A phenylalanine sits in a loop near the N terminus of the target, the Spirochaetales cell shape determination protein CcmA, within a site built mostly of strands and loops. The binder is a nanobody, numbered sequentially along its chain. All structures and outcomes here are model predictions, not experimental results.

Target: MYEIKDSKPFDTDEEDFDTVMASDISFTGNIRFSKPFMIKGKMNGTIEASSDLLIDTNAEVNADISTERVLVRGKVVGNIKGKKLVYVASTGSVIGDISSAQVVLEPGSVFSGKCSMSGM

Starting binder, the first template: QVQLQESGGGLVQAGGSLRLSCAASGRTFFIITMGWFRKAPGKEREFVAAINWISGGTYYADSVKGRFAFSRDNAKNTVYLQMNSLKPEDTAVYYCVATDDYYRDVSPEENYDYWGQGTQVTVSS

Here is the predicted structure of the unmutated complex.
């Protein structure tokens, strides 16, 4: 018999992402992508995309981000524009401004900055 | 495109158990919510259960709370619905559903863009 509720966080499969920046990578520069991208390492600079971005639990991102949807499980310092969605999970931390059609801040998340949502 | 495939349906006596499986394929990353609806003959399709894929939070219709439970194998992209203490009124076609949008209320069927083909569950008395 399985447990009534799953006490483990749901694992995001790396196979669901076209590109994974491994945890031992430290990159500085501009990244553009049009397919799902996962960051596990350190990123400094800018991120511009027309797809989904996952910032994994141990990732450290010091960047301005413009993308379709972003899931923040790790740390972001910079401004985030997520056209459809910015989702800050319970482990996530954002210092900077968020602009999105929808913003979700789970209990336990950290957010410091201004939040703008369209249709509000 | 997300494609959902159910399995695990069948015939069981009242008081028995079944485990439904739903495997997601295609571009399934960043799914927000997965769930189950059911359609019994002569009744409207109804919400059964849902899980927020990111947080792990679960939601159940009152008619199944305490009897049905979501679980996940350590394998990815598959969820299970454990159905215990089954009753004849649980007889229905069960549909796996998913959405990549966020909705606070998970029960409206119109919130789900992806639907499986359904699996029949029959509970005999």

## Variant 1

Thr28Tyr/Phe30Glu/Trp53Leu/Tyr102Asn spans all three CDRs. Thr28 hydrogen-bonds to target Asp16, Phe30 lies against target Asp52, Arg69, Val70 and Leu71, Trp53 meets target Phe10, and Tyr102 covers target Tyr87, Gln102 and Val104. Honestly, the mutant looks like a big step backward in predicted binding. It has no reliable placement, perhaps because several aromatic contacts go at once.

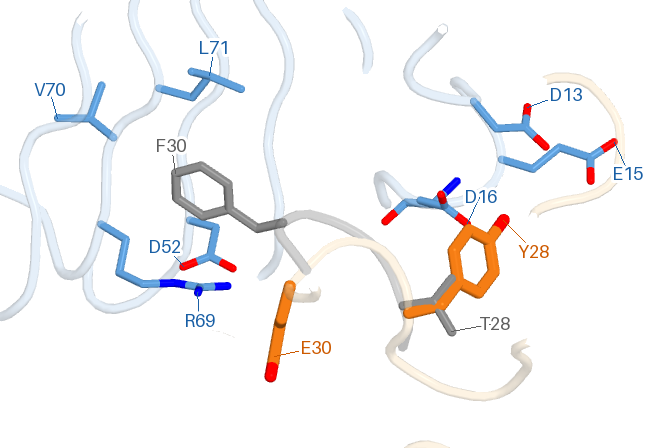
Phe30Glu and Thr28Tyr on the earlier pose near target Asp16 and Arg69, with old side chains gray, new ones orange and target residues blue. Throughout, dashed lines are the polar contacts of just the one model drawn; the text follows the consensus of the predictions, so the two can differ.

## Variant 2

Ile54Met changes a CDR2 residue resting on target Leu71 and Tyr87. Adding it should make binding much weaker. The pose becomes uncertain, suggesting that this patch prefers a compact, branched hydrophobe to a long, flexible one.

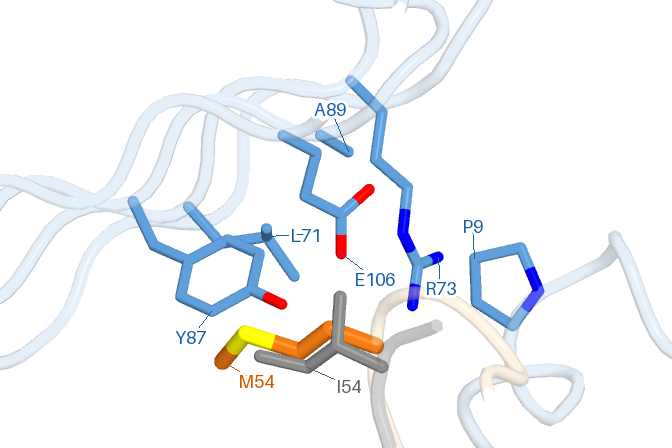
Ile54Met near target Leu71 and Tyr87.

## Variant 3

Phe30Leu replaces the CDR1 ring beside target Arg69, Val70 and Leu71. With it, predicted binding weakens sharply. No dependable complex forms. Leucine is still hydrophobic, so the ring's size and flat face probably matter.

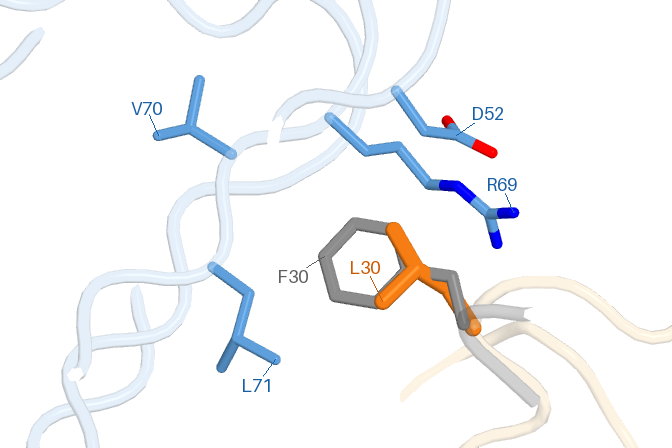
Phe30Leu near target Arg69, Val70 and Leu71.

## Variant 4

In Ser55Val/Asp100Thr/Arg104Glu/Glu110Ser, Ser55 grazes target Tyr87 and Glu106, the Asp100 backbone bonds to target Arg69, and the other two lack steady contacts. The computed affinity falls steeply. The binder finds no settled position, which these sparse contacts do not explain.

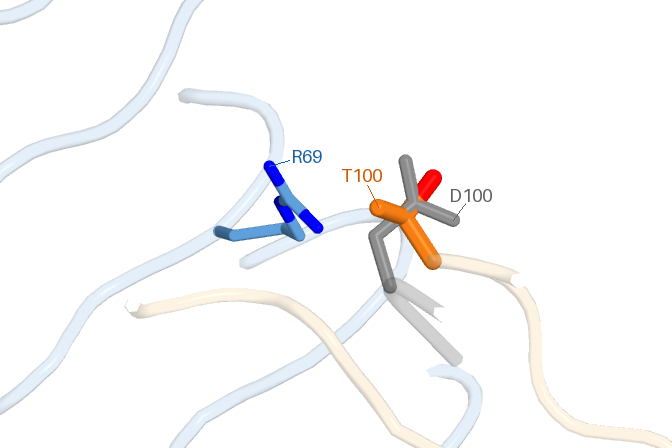
Asp100Thr near target Arg69.

## Variant 5

Arg27Glu/Phe29Leu/Phe30Leu/Tyr102Asn alters Arg27, salt-bridged to target Asp18, and Phe29, set against target Asp16, Phe17, Pro36 and Asp52. It also replaces the rings facing target Leu71 and Val104. The change seems to hurt predicted binding badly. The pose is unresolved. Phe30Leu alone could account for that, so the other swaps cannot be judged.

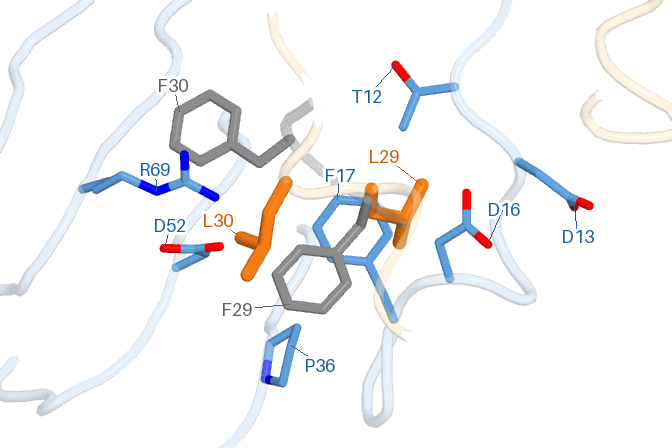
Phe29Leu and Phe30Leu on the earlier pose near target Phe17, Pro36 and Arg69.

## Variant 6

Ser55Ala/Gly56Asp/Asp100Ile changes two CDR2 residues that brush target Tyr87 and Phe10 respectively, plus the CDR3 residue bonded to target Arg69. Honestly, the mutant looks like a major setback in the model. Its placement is unreliable, possibly because the loop needs glycine's flexibility.

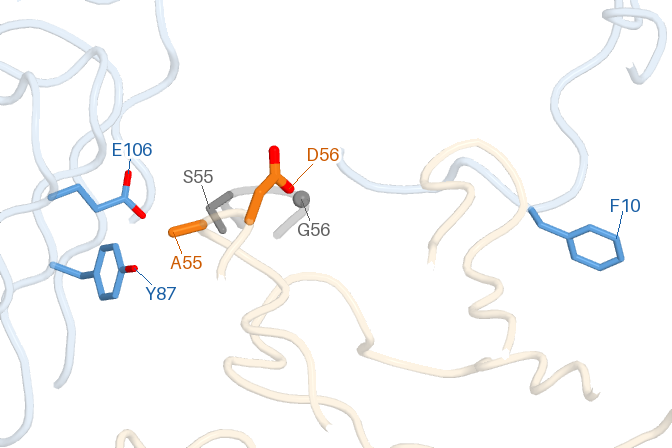
Gly56Asp and Ser55Ala near target Phe10, Tyr87 and Glu106.

## Variant 7

Gly56Ser puts a small side chain where the template only skims target Phe10. Adding it should make binding far weaker. No convincing pose remains. With so little contact at stake, the likelier cause is a backbone shape or tight space that suits only glycine.

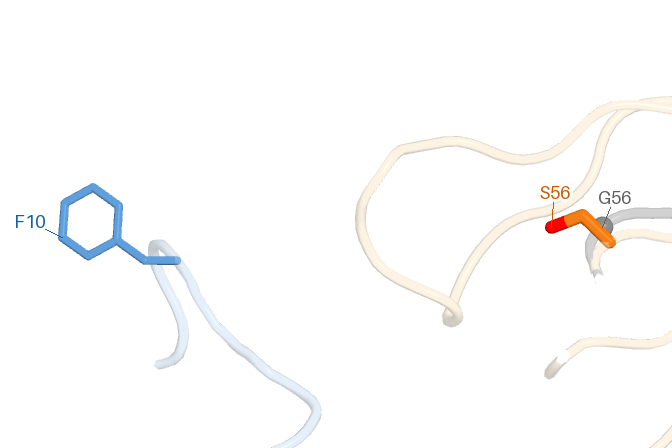
Gly56Ser near target Phe10.

## Variant 8

Phe29Leu/Phe30Leu/Ile51Leu/Asp101Ser replaces the CDR1 rings on target Phe17 and Leu71, an isoleucine on target Phe10, and an aspartate paired with target Lys84. With these swaps, modelled binding weakens greatly. The complex is poorly defined, and Phe30Leu is again a sufficient explanation.

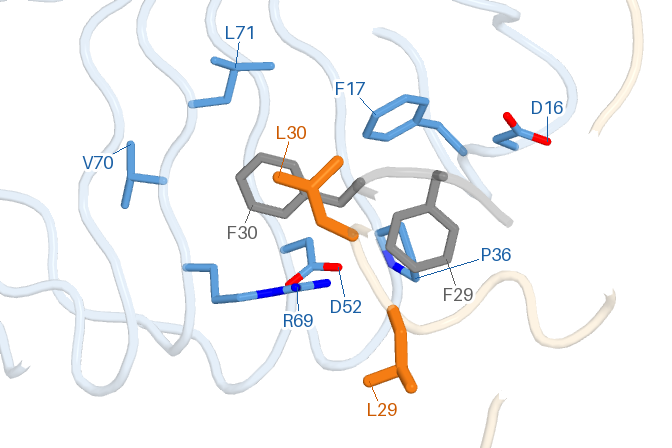
Phe30Leu and Phe29Leu near target Phe17, Asp52 and Leu71.

## Variant 9

Phe29Tyr/Phe30Thr/Ile32Val/Tyr102Trp changes both CDR1 rings, Ile32 at the edge of target Leu85 and Tyr87, and the tyrosine over target Val104. The predicted affinity falls a long way. No trustworthy pose emerges, and larger rings at 29 and 102 apparently cannot offset losing the one at 30.

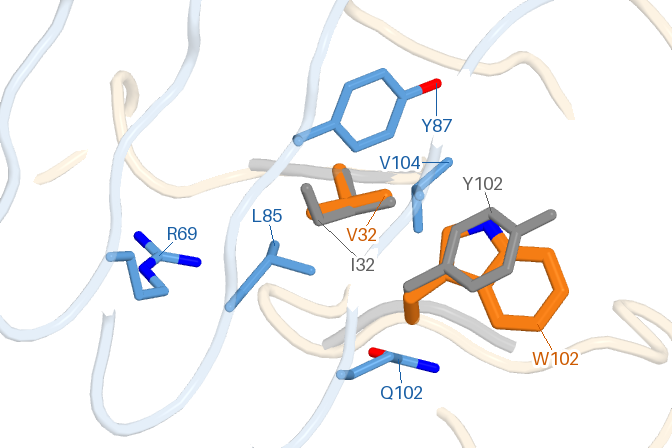
Tyr102Trp and Ile32Val on the earlier pose near target Leu85, Tyr87 and Val104.

## Variant 10

Phe29Leu/Phe30Leu/Asn52Gln/Ile54Thr changes the CDR1 rings along with Asn52, which hydrogen-bonds to target Tyr87, and Ile54, which leans on that same tyrosine. The change seems to hurt severely in the prediction. The binder cannot be placed with confidence, plausibly because both Phe30 and Ile54 give up their hold on target Leu71.

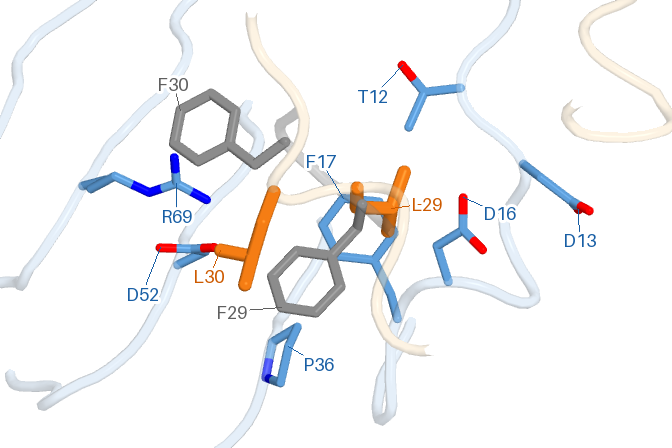
Phe29Leu and Phe30Leu on the earlier pose near target Asp16, Phe17 and Asp52.

## Variant 11

Trp53Thr shrinks a CDR2 residue lying against target Phe10. Honestly, the mutant looks like an improvement in predicted binding, and it becomes the template. Thr53 still touches Phe10 and adds a hydrogen bond between their backbones. Binder Thr58 gains bonds to the target Ile4 backbone and to target Asp6. Removing the bulky indole probably lets the target's N-terminal segment settle along CDR2.

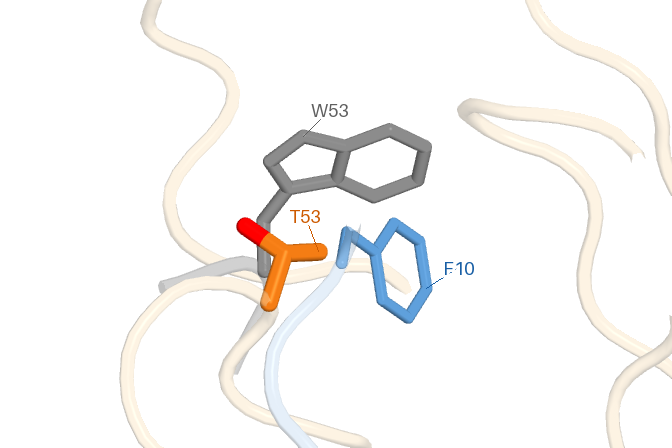
Trp53Thr beside target Phe10.

## Variant 12

In Phe30Gln/Ile54Pro/Ser55Arg/Tyr59Lys, Phe30 and Ile54 share target Leu71, Ser55 makes a backbone hydrogen bond with target Lys5, and Tyr59 lies along target Met1 to Glu3. Adding these swaps should make binding much weaker. The pose is lost, likely because two sensitive hydrophobic positions change together.

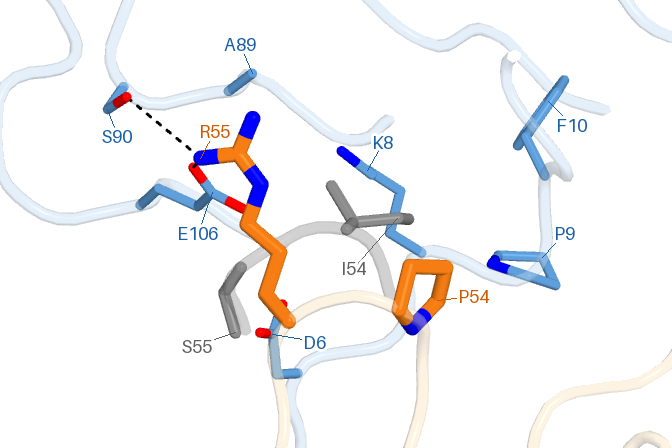
Ser55Arg and Ile54Pro near target Asp6, Pro9 and Phe10.

## Variant 13

Phe29Val/Phe30Gln/Thr53Gln/Gly56Tyr replaces the rings on target Phe17 and Leu71, the threonine at target Phe10, and the glycine skirting target Asp6 to Pro9. With these swaps, computed binding weakens drastically. No clear arrangement appears, consistent with the earlier sensitivity of positions 30 and 56.

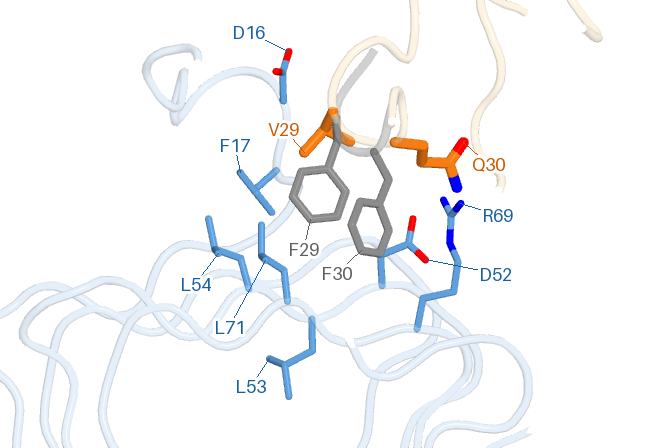
Phe30Gln and Phe29Val on the earlier pose near target Phe17, Leu54 and Leu71.

## Variant 14

Glu110Ser removes a CDR3 charge with no steady target contact. The predicted affinity stays about where it was, and the template is unchanged. Ser110 has no partner either, which probably explains the indifference. Elsewhere, binder Met34 reaches target Phe10 while Phe30 leaves target Leu85.

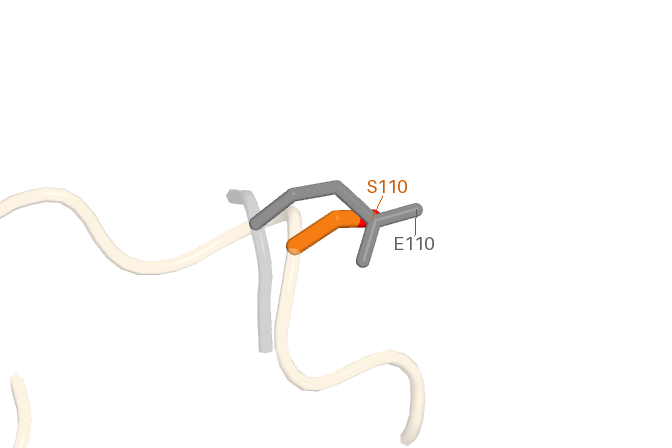
Glu110Ser, with no target residue close enough to draw.

## Variant 15

In Thr58Glu/Asp100Leu/Asp101Leu/Arg104Asp, Thr58 bonds to target Ile4 and Asp6, the Asp100 backbone bonds to target Arg69, Asp101 pairs with target Lys84, and Arg104 has no regular partner. The change seems to help predicted binding, and this variant becomes the template.

Glu58 pairs its backbone with target Lys5 and hydrogen-bonds to target Ser7. Leu100 keeps the backbone bond and adds contact with Arg69, Leu101 rests on target Gln102, and Asp104 just reaches target Tyr2. Binder Ile32 closes on target Leu85 and Tyr87, and Phe30 regains a backbone bond to Arg69 but leaves Leu85. Hydrogen bonds to target Asp16 and Glu3 also go. Added nonpolar contact may outweigh the lost salt bridge, though no swap is isolated.

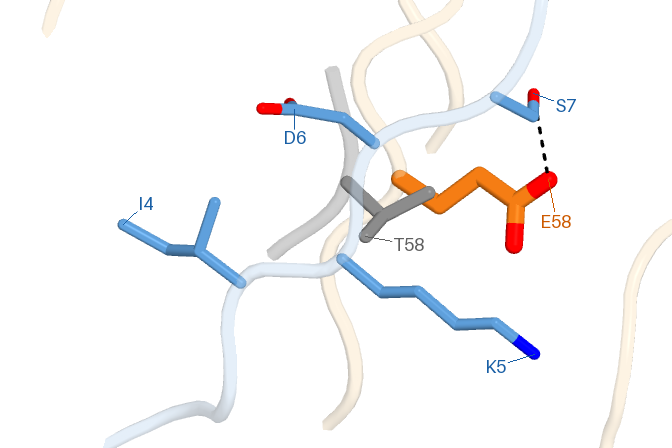
Thr58Glu beside target Ile4 to Ser7.

## Variant 16

Thr33Asp/Gly57Lys/Glu110Ser changes two residues without steady contacts and Gly57, which lightly touches target Lys5 and Asp6. Honestly, the mutant looks like a step forward in the model, and it becomes the template. Lys57 lies against target Ile4 and forms a salt bridge with Asp6, while Asp33 and Ser110 stay unengaged. Binder Phe30 recovers target Leu85, and Val106 gains a backbone bond to target Tyr2. Lysine's long stem and charged tip make it the likeliest contributor, but it is not tested alone.

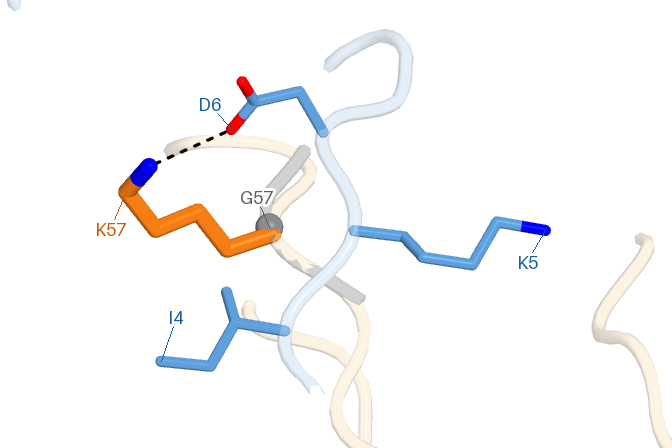
Gly57Lys beside target Ile4, Lys5 and Asp6.

## Variant 17

Phe29Val/Phe30His/Ser55Thr/Leu100Ile changes the rings on target Phe17 and Leu71, a serine loosely near target Tyr87, and the leucine on target Arg69. Adding these swaps should make binding far weaker. The binder shifts: Val29 merely grazes target Ser7, His30 moves to target Lys84, Thr55 meets target Tyr87, and both His30 and Ile100 make backbone bonds with target Gln102. Binder Ile51 loses target Phe10, and Phe47 loses target Tyr2. The phenylalanines probably help fix the original position.

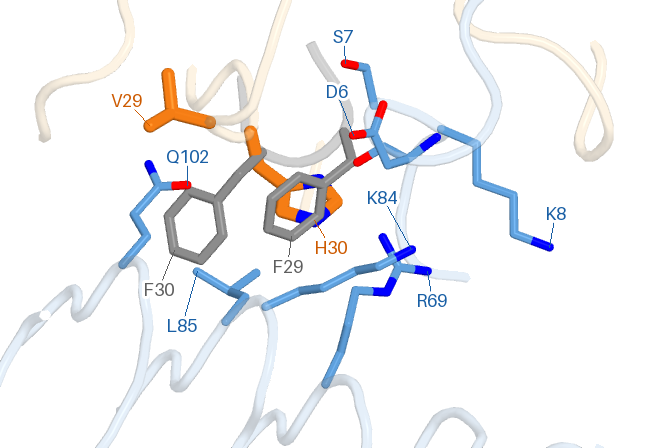
Phe30His and Phe29Val near target Ser7, Lys84 and Gln102, with the old binder laid onto the new pose.

## What the target wants

The best design is variant 16, carrying Thr33Asp/Trp53Thr/Gly57Lys/Thr58Glu/Asp100Leu/Asp101Leu/Arg104Asp/Glu110Ser. It is predicted to bind far better than the start, with a confidently modelled interface.

Final binder: QVQLQESGGGLVQAGGSLRLSCAASGRTFFIIDMGWFRKAPGKEREFVAAINTISGKEYYADSVKGRFAFSRDNAKNTVYLQMNSLKPEDTAVYYCVATLLYYDDVSPESNYDYWGQGTQVTVSS

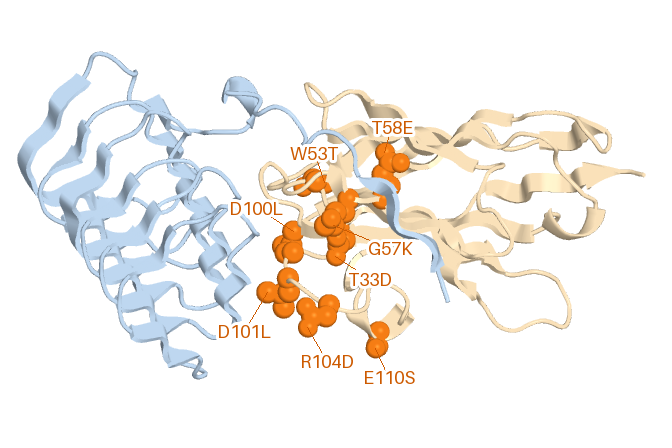
The final complex, with the target pale blue, the binder pale orange and side chains that differ from the start as orange spheres.

The predictions favor keeping binder Phe30 and Ile54 against the patch around target Leu71, and glycine at 56. Even conservative single swaps at these positions are very costly. Binder Phe29, Asn52 and Tyr102 make plausible supporting contacts, but they only ever change alongside Phe30, so their own importance is unsettled.

The predictions also favor a CDR2 that lies along the target's N terminus. That means small threonine rather than tryptophan at 53, beside target Phe10, and backbone pairing that continues through binder Gly56, Glu58, Tyr60 and Asp62. Lysine at 57 facing target Asp6, glutamate at 58, and leucines at 100 and 101 against target Arg69 and Gln102 all fit, though each is supported only in combination. The main things to avoid are losing the phenyl ring at 30, reshaping the isoleucine at 54, and adding a side chain at 56.